# Fitting a nanobody to a DUF86 protein

An arginine projects from a helix of the target, a DUF86 domain-containing protein from Actinomycetota, with nonpolar side chains and several aspartates nearby. This is where the nanobody sits in the model.

Target sequence: MNRDALFLGEMIEAAQQVVSLASNRTSAELAADRMRRDALLWNFTVLGESAAQLSSELKSAHPHLDWSRPIQLRNRIVHGYWSIDLDILVTTAQDDLPDFLSQLRQAATPRPPSAARNGRQTET

Starting nanobody: ELQLVESGGGLVQAGGSLTVSCAASGSLGTYARIGWSRQAPGKERELVAEIIMNRIINYADTVKGRFTISRDNAKNTLYLQMNSLKPEDTAMYYCAAGKRIFYSRESFSYWGQGTQVTVSG

Backbone model:
């Protein structure tokens, strides 16, 4: 198995969980729901750990993304969880991460071979 | 709508120091990304310094060790202390804030009008 495909898949799953866990929730609601809050935090750490395992080749192929930011966020969570700003985490999960998730899915999708695209797509 | 107003720019001799300030109309602490960018004549705008997630501080390589970003939450004010100034630091300095952090390019949504810093040799 391609190591980049493995870790990119882990990033996609973690990001999807973060989006789902934060959906239609305020930071106050998450602060009061410790199980959901802790699951949110864990999935942010999986996102960052998996990003750290990606090859420089994959990261260079997608230069519009800042691959260091999931890692920086994971480090912030692990080394300072008692001072975590839930307002910002929730905003990130709701307003930033859906677009990032879409970009991760595009990076994980193999591009079709040029010959297959040309020969098979003429049916329109 | 967040409004950002820079002040404190001016003329300073090389080797000197200057602090620029940015007054915000609302809480900067709700923005995942706040910082300073600059644009020198004939150059593209570049990030100078930023605070991510209220705690992570990054600097451009060209200013590391000379510049310090900080903020005063009670005053909703962002600062950039600039020491050991060089002529190449001459630029319009912009305060900025945004909610997106996963992208390489400047993804700030709110910008000030800028304050001019001129460093004479």
């Amino acid at each position: 198995m391609n190591r980049d495909a493995l870790f990119l898949g882990e990033m996609i799953e973690a990001a999807q969980q973060v989006v789902s866990l934060a959906s239609n929730r305020t930071s106050a609601e998450l602060a009061a729901d410790r199980m959901r809050r802790d699951a949110l935090l864990w999935n942010f750490t999986v996102l960052g750990e998996s990003a750290a395992q990606l090859s420089s080749e994959l990261k260079s192929a997608h230069p519009h993304l800042d691959w260091s930011r999931p890692i920086q966020l994971r480090n912030r969570i692990v080394h300072g969880y008692w001072s975590i700003d839930l307002d910002i985490l929730v905003t990130t999960a709701q307003d930033d991460l859906p677009d990032f998730l879409s970009q991760l899915r595009q990076a994980a999708t193999p591009r079709p071979p040029s010959a297959a695209r040309n020969g098979r797509q003429t049916e329109t | 709508e967040l409004q950002l107003v820079e002040s404190g720019g001016g003329l300073v001799q090389a080797g000197g120091s200057l602090t620029v300030s940015c007054a915000a109309s609302g809480s900067l602490g709700t923005y995942a990304r706040i910082g300073w960018s600059r644009q020198a004549p004939g150059k593209e705008r570049e990030l100078v310094a930023e605070i991510i997630m209220n705690r992570i501080i990054n600097y451009a390589d060209t200013v590391k060790g000379r510049f310090t970003i900080s903020r005063d939450n009670a005053k909703n004010t962002l600062y950039l202390q600039m020491n050991s100034l060089k002529p190449e630091d001459t630029a319009m300095y912009y305060c900025a804030a945004g909610k997106r952090i996963f992208y390489s390019r400047e993804s700030f949504s709110y910008w000030g009008q800028g304050t001019q810093v001129t460093v004479s040799g």

Structures and outcomes here are all computed: each effect is judged by a structure predictor's interface score, with nothing measured in a lab. Numbering is sequential along each chain, and every replacement is made on the current lead, the best nanobody so far.

## Round 1: N54K

N54, in the binder's CDR2 loop, hydrogen-bonds to target D85 and rests against I88. Lysine here is predicted to be damaging. The variant has no reliably modelled pose, so we can only infer that lysine's flexible, amine-tipped chain substitutes poorly for those contacts.

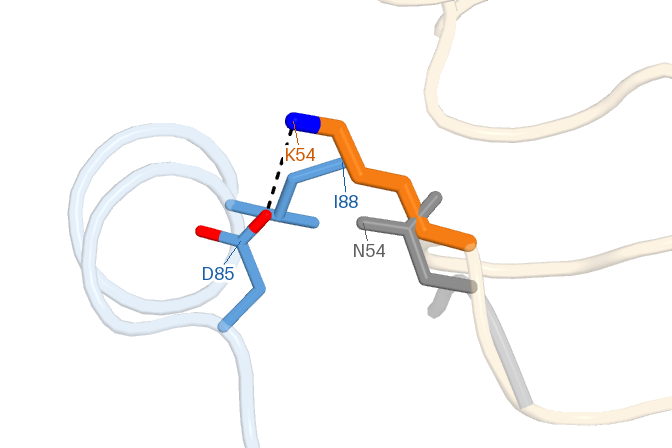
N54K beside target D85 and I88, with the old side chain gray, the new one orange and target residues blue. Each close-up shows one of several predicted models, with close polar atoms joined by dashes; the text counts only contacts that most of the models share.

## Round 2: M53S and N58D

In CDR2, M53 lies against target L73 and I88, while N58 grazes target R69 and Q72. The pair is expected to reduce affinity. No dependable pose emerges. Serine may leave the nonpolar patch uncovered, but the new aspartate could also be responsible.

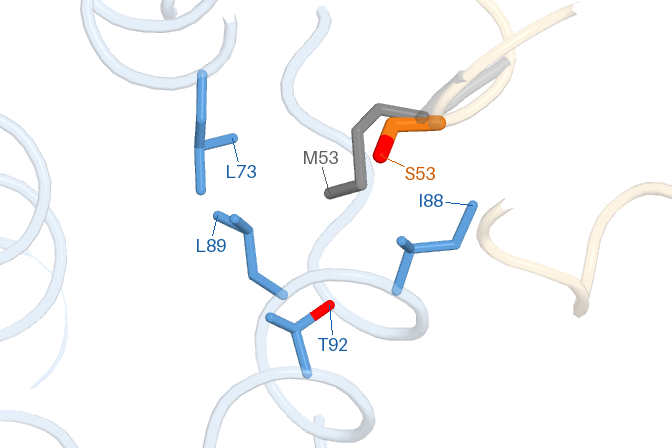
M53S laid onto the lead's pose, with target L73, I88, L89 and T92.

## Round 3: Y31V and F102S

Y31 in CDR1 only brushes target I88. F102 in CDR3 nestles among target R69, P70, T92, D96, L97 and F100, and its backbone hydrogen-bonds to that of D66. The predicted effect is strongly negative, and the binder's placement becomes uncertain. Losing the enclosed ring is the likelier cause, though this round cannot separate the replacements.

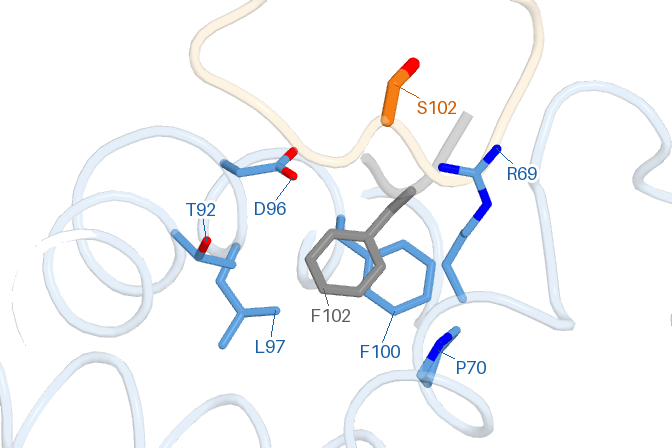
F102S overlaid on the lead's pose among target R69, P70, T92, D96, L97 and F100.

## Round 4: F102H

Now F102 alone changes, putting histidine in the same target pocket. This is expected to hurt badly, and no convincing complex results. Histidine is aromatic but smaller and more polar, suggesting that the pocket needs nonpolar bulk.

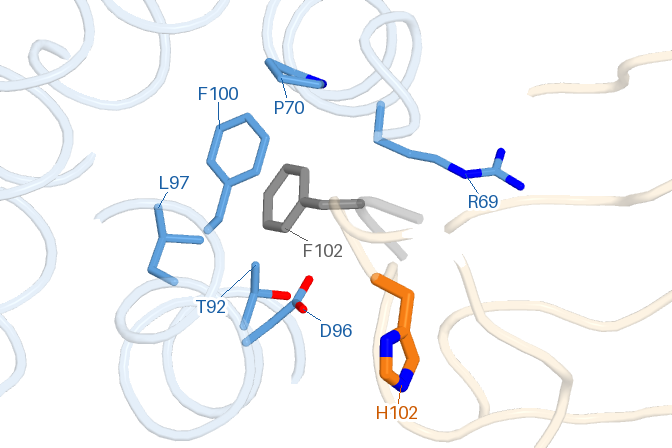
F102H amid target R69, P70, T92, D96, L97 and F100.

## Round 5: I101D

The binder's I101 hydrogen-bonds through its backbone to target R69 and D96. Aspartate is far inferior by the score, with no trustworthy pose. A negative charge near target D96 may disturb the loop shape that those bonds require.

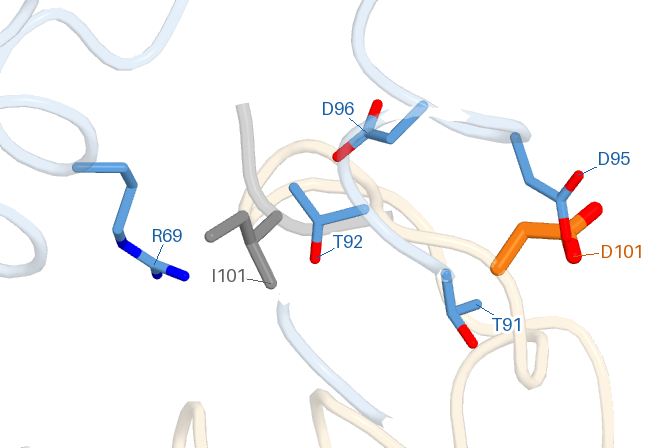
I101D placed on the lead's pose, near target R69, D95 and D96.

## Round 6: R100V

R100 in CDR3 lies along target D96 and forms salt bridges with D96 and D99. Valine is predicted to be highly damaging, leaving the pose unresolved. Its short, branched side chain may be unable to cover the surface that arginine reaches.

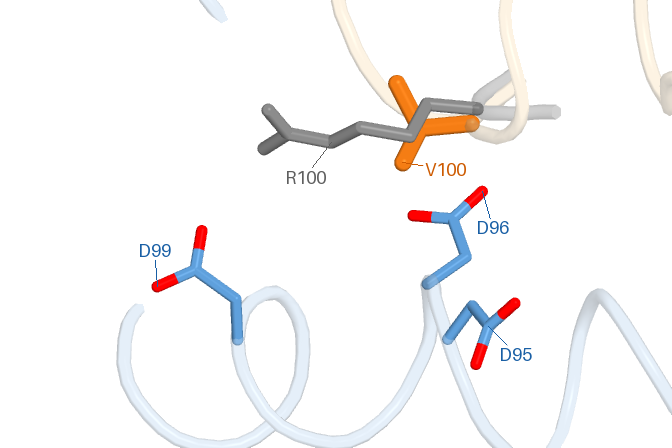
R100V beside target D95, D96 and D99.

## Round 7: R100F

The same arginine, with its bridges to target D96 and D99, becomes phenylalanine. This is predicted to be tolerated, ranking about level, so the lead stays. The ring presses against target D95 and D96, while binder S104 loses its hydrogen bond to the target's L65 backbone. Packing can apparently make up for the missing salt bridges.

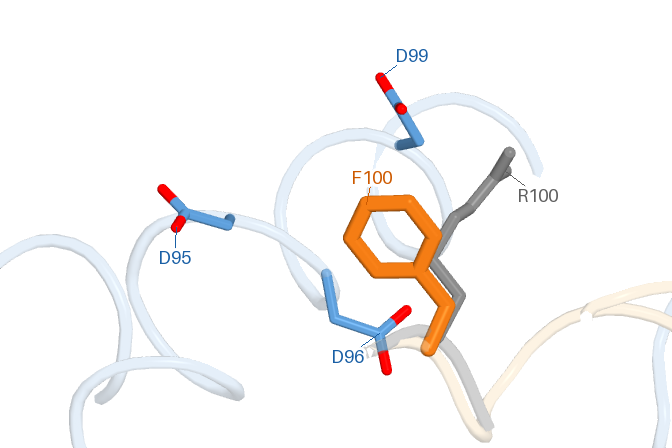
R100F beside target D95, D96 and D99.

## Round 8: M53E

Glutamate replaces the CDR2 methionine that contacts target L73 and I88. It is expected to reduce affinity sharply. There is no reliable structure to inspect, but burying a charge against leucine and isoleucine is probably costly.

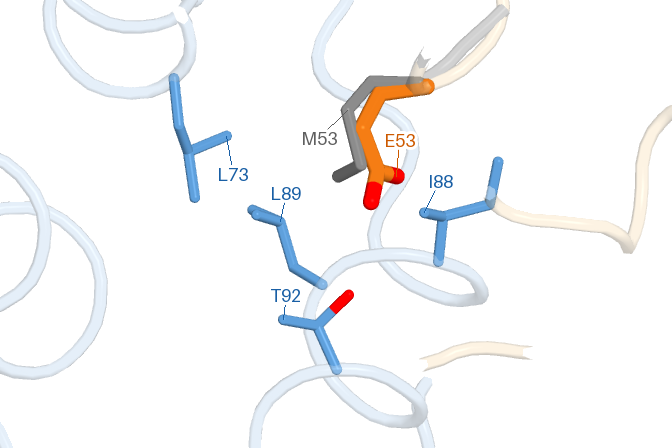
M53E laid onto the lead's pose, with target L73, I88, L89 and T92.

## Round 9: T30N and S104R

T30 in CDR1 skims target I88. S104 in CDR3 rests on target H64 and hydrogen-bonds to the backbones of P63, H64 and L65. The pair is predicted to be advantageous and becomes the current lead.

R104 keeps the backbone bond to target H64 and now lies against D66. N30 remains peripheral, and binder N54 loses its packing with target I88. Arginine beside an aspartate plausibly explains the gain, although neither replacement is tested alone.

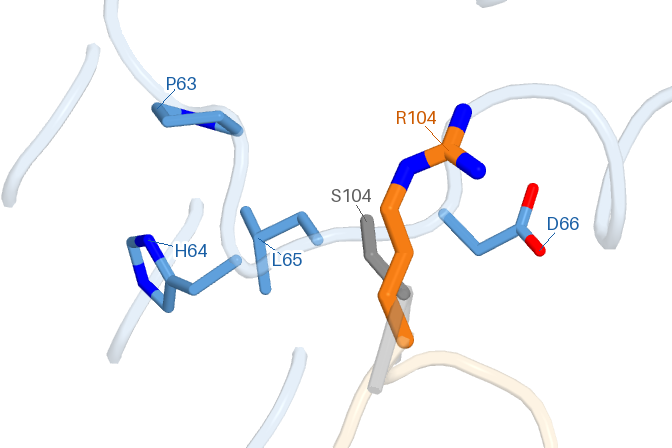
S104R alongside target P63, H64, L65 and D66.

## Round 10: I101R

In the new lead, I101 makes a backbone hydrogen bond to target D96. Arginine has a strongly negative predicted effect and yields no credible pose. Since both charges fare poorly here, the position may need a compact, nonpolar side chain.

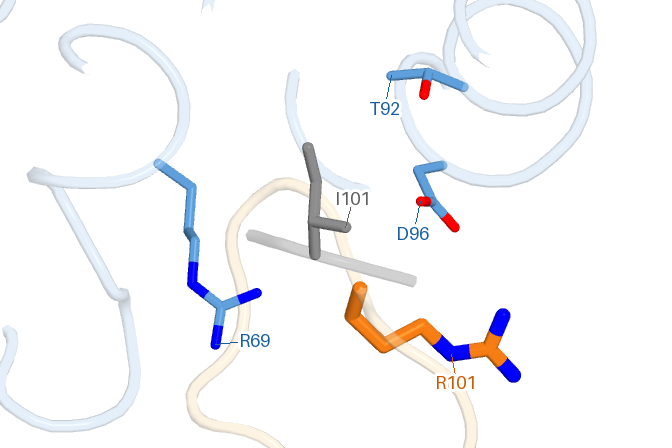
I101R near target R69, T92 and D96.

## Round 11: I56H

I56 in CDR2 leans on target Q72 and R76. Histidine is inferior by the score. It retains only a glancing contact with Q72, and contacts shift elsewhere: binder K99 gains a salt bridge to target D95, for example, while binder N58 loses a hydrogen bond to Q72. Isoleucine probably fits better against the carbon stems of these target side chains.

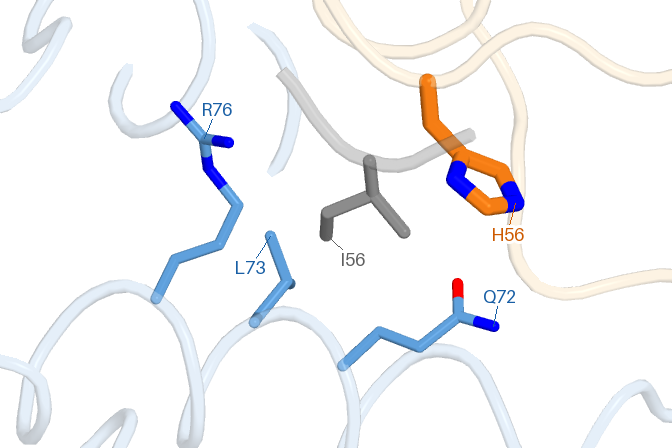
I56H next to target Q72, L73 and R76.

## Round 12: N54R

The binder's N54, still hydrogen-bonded to target D85, becomes arginine. This is expected to enhance affinity and is carried forward. R54 forms salt bridges with target D85 and D87 and contacts I88, while binder R55 gains its own bridge to D85.

Lysine's earlier result suggests that charge alone is insufficient, and arginine's broad guanidinium group may span the aspartates better. The two were, however, tried on different leads.

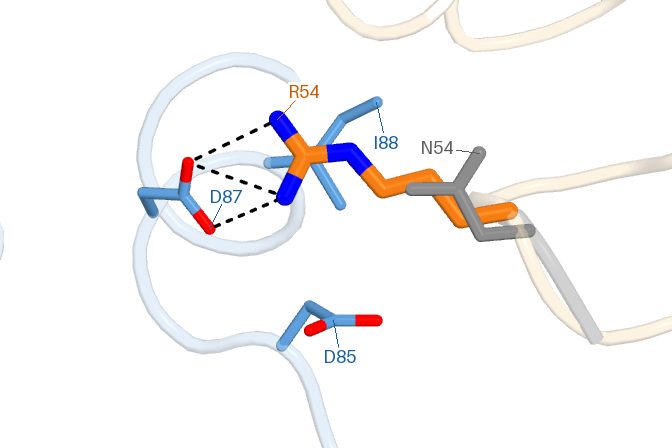
N54R with target D85, D87 and I88.

## Round 13: Y103N

Y103 in CDR3 contacts target H64, L65 and Q103, and hydrogen-bonds to target D99 and the F100 backbone. Asparagine is expected to help, and it joins the current lead. Yet N103 only grazes target H64 and D99, so the contacts do not explain the gain.

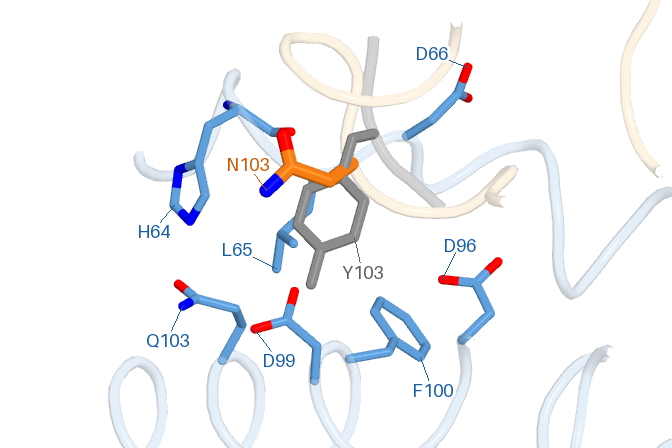
Y103N among target H64, L65, D99, F100 and Q103.

## Round 14: F102P

Binder F102 still fills its pocket and pairs with the backbone of target D66. Proline is predicted to be severely damaging, with no dependable pose. It lacks both the aromatic ring and a backbone NH, and either loss could matter.

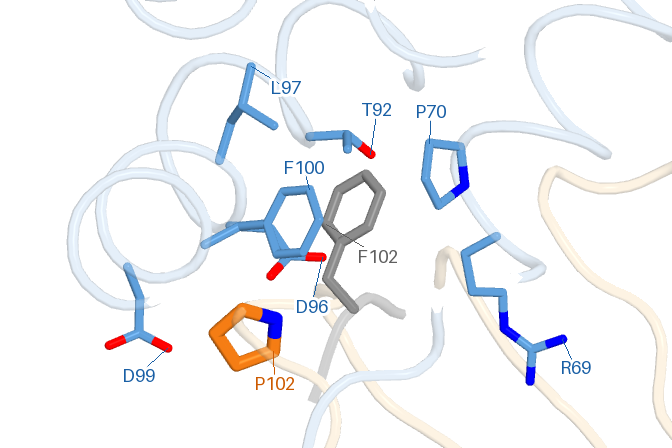
F102P overlaid on the lead's pose, with target R69, P70, L97 and F100.

## Round 15: I101H

Binder I101 now rests against target R69, with backbone hydrogen bonds to R69 and D96. Histidine is far inferior by the score and cannot be placed with confidence. Another polar substitute faring poorly strengthens the inference that isoleucine's nonpolar shape supports this loop.

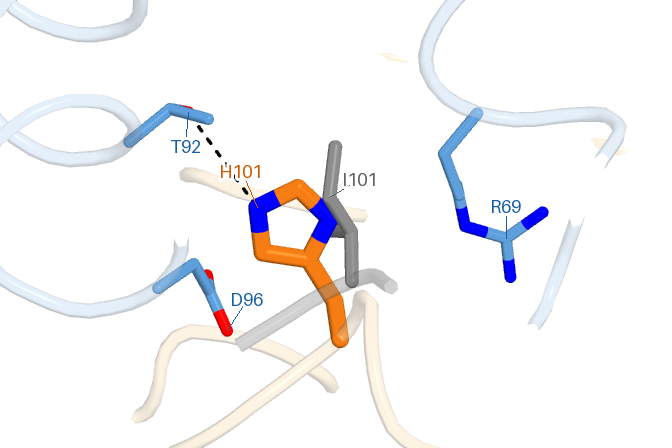
I101H near target R69, T92 and D96.

## Round 16: R100H and N103F

Binder R100 contacts target D96 and hydrogen-bonds to the D95 backbone, while N103 lightly touches target H64 and D99. Together, the replacements are expected to hurt greatly.

H100 hydrogen-bonds to target D96, and F103 settles against target L65, D99, F100 and Q103. In CDR2, however, R55 loses its bridge to target D85 and N58 its bond to target Q72. The new CDR3 contacts may come at CDR2's expense, but neither replacement can be singled out.

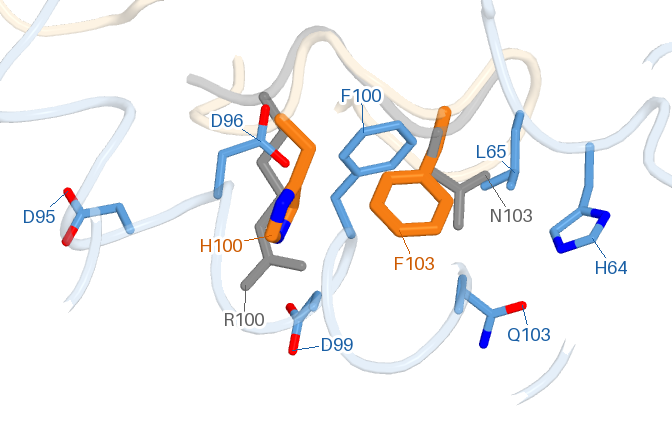
R100H and N103F with target L65, D95, D96, D99, F100 and Q103.

## Round 17: R100L and F102S

Leucine replaces the arginine beside target D95 and D96, and serine replaces the pocket-filling phenylalanine. The predicted effect is strongly negative, and no reliable pose remains. Earlier results at binder position 102 suggest that losing the ring could suffice, leaving leucine's contribution unknown.

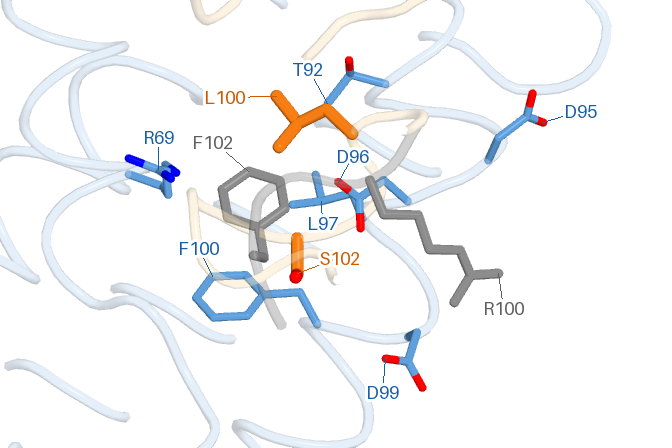
R100L and F102S placed on the lead's pose, with target R69, D95, D96, L97 and F100.

## The resulting design

The best design is the lead from round 13, carrying T30N, N54R, Y103N and S104R. It is far superior to the start by the score, and its interface is confidently predicted.

Final sequence: ELQLVESGGGLVQAGGSLTVSCAASGSLGNYARIGWSRQAPGKERELVAEIIMRRIINYADTVKGRFTISRDNAKNTLYLQMNSLKPEDTAMYYCAAGKRIFNRRESFSYWGQGTQVTVSG

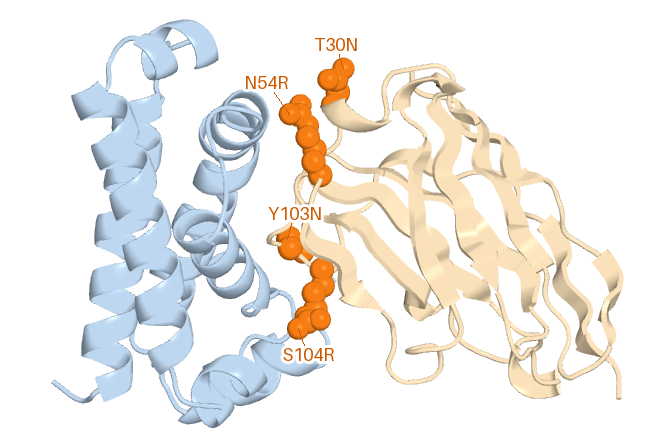
The final complex, with the target pale blue, the binder pale orange and side chains that differ from the start as orange spheres.

## What this target wants

The predictions favor a nonpolar core in CDR3: phenylalanine at 102 for the pocket beside target R69, and isoleucine at 101. Binder position 100 suits arginine, though phenylalanine is tolerated in the starting design. In CDR2, M53 covers the target's L73 and I88 patch, and I56 lies against target Q72 and R76.

Around that core, the predictions favor arginines facing aspartates. Binder R54 bridges to target D85 and D87, and R104, tried only alongside T30N, bridges to target D66 in the final model. At binder position 103, asparagine is preferred to tyrosine despite touching less.

The models argue against polar residues or proline at binder position 102, charged residues or histidine at 101, valine at 100, glutamate at 53, lysine at 54 and histidine at 56.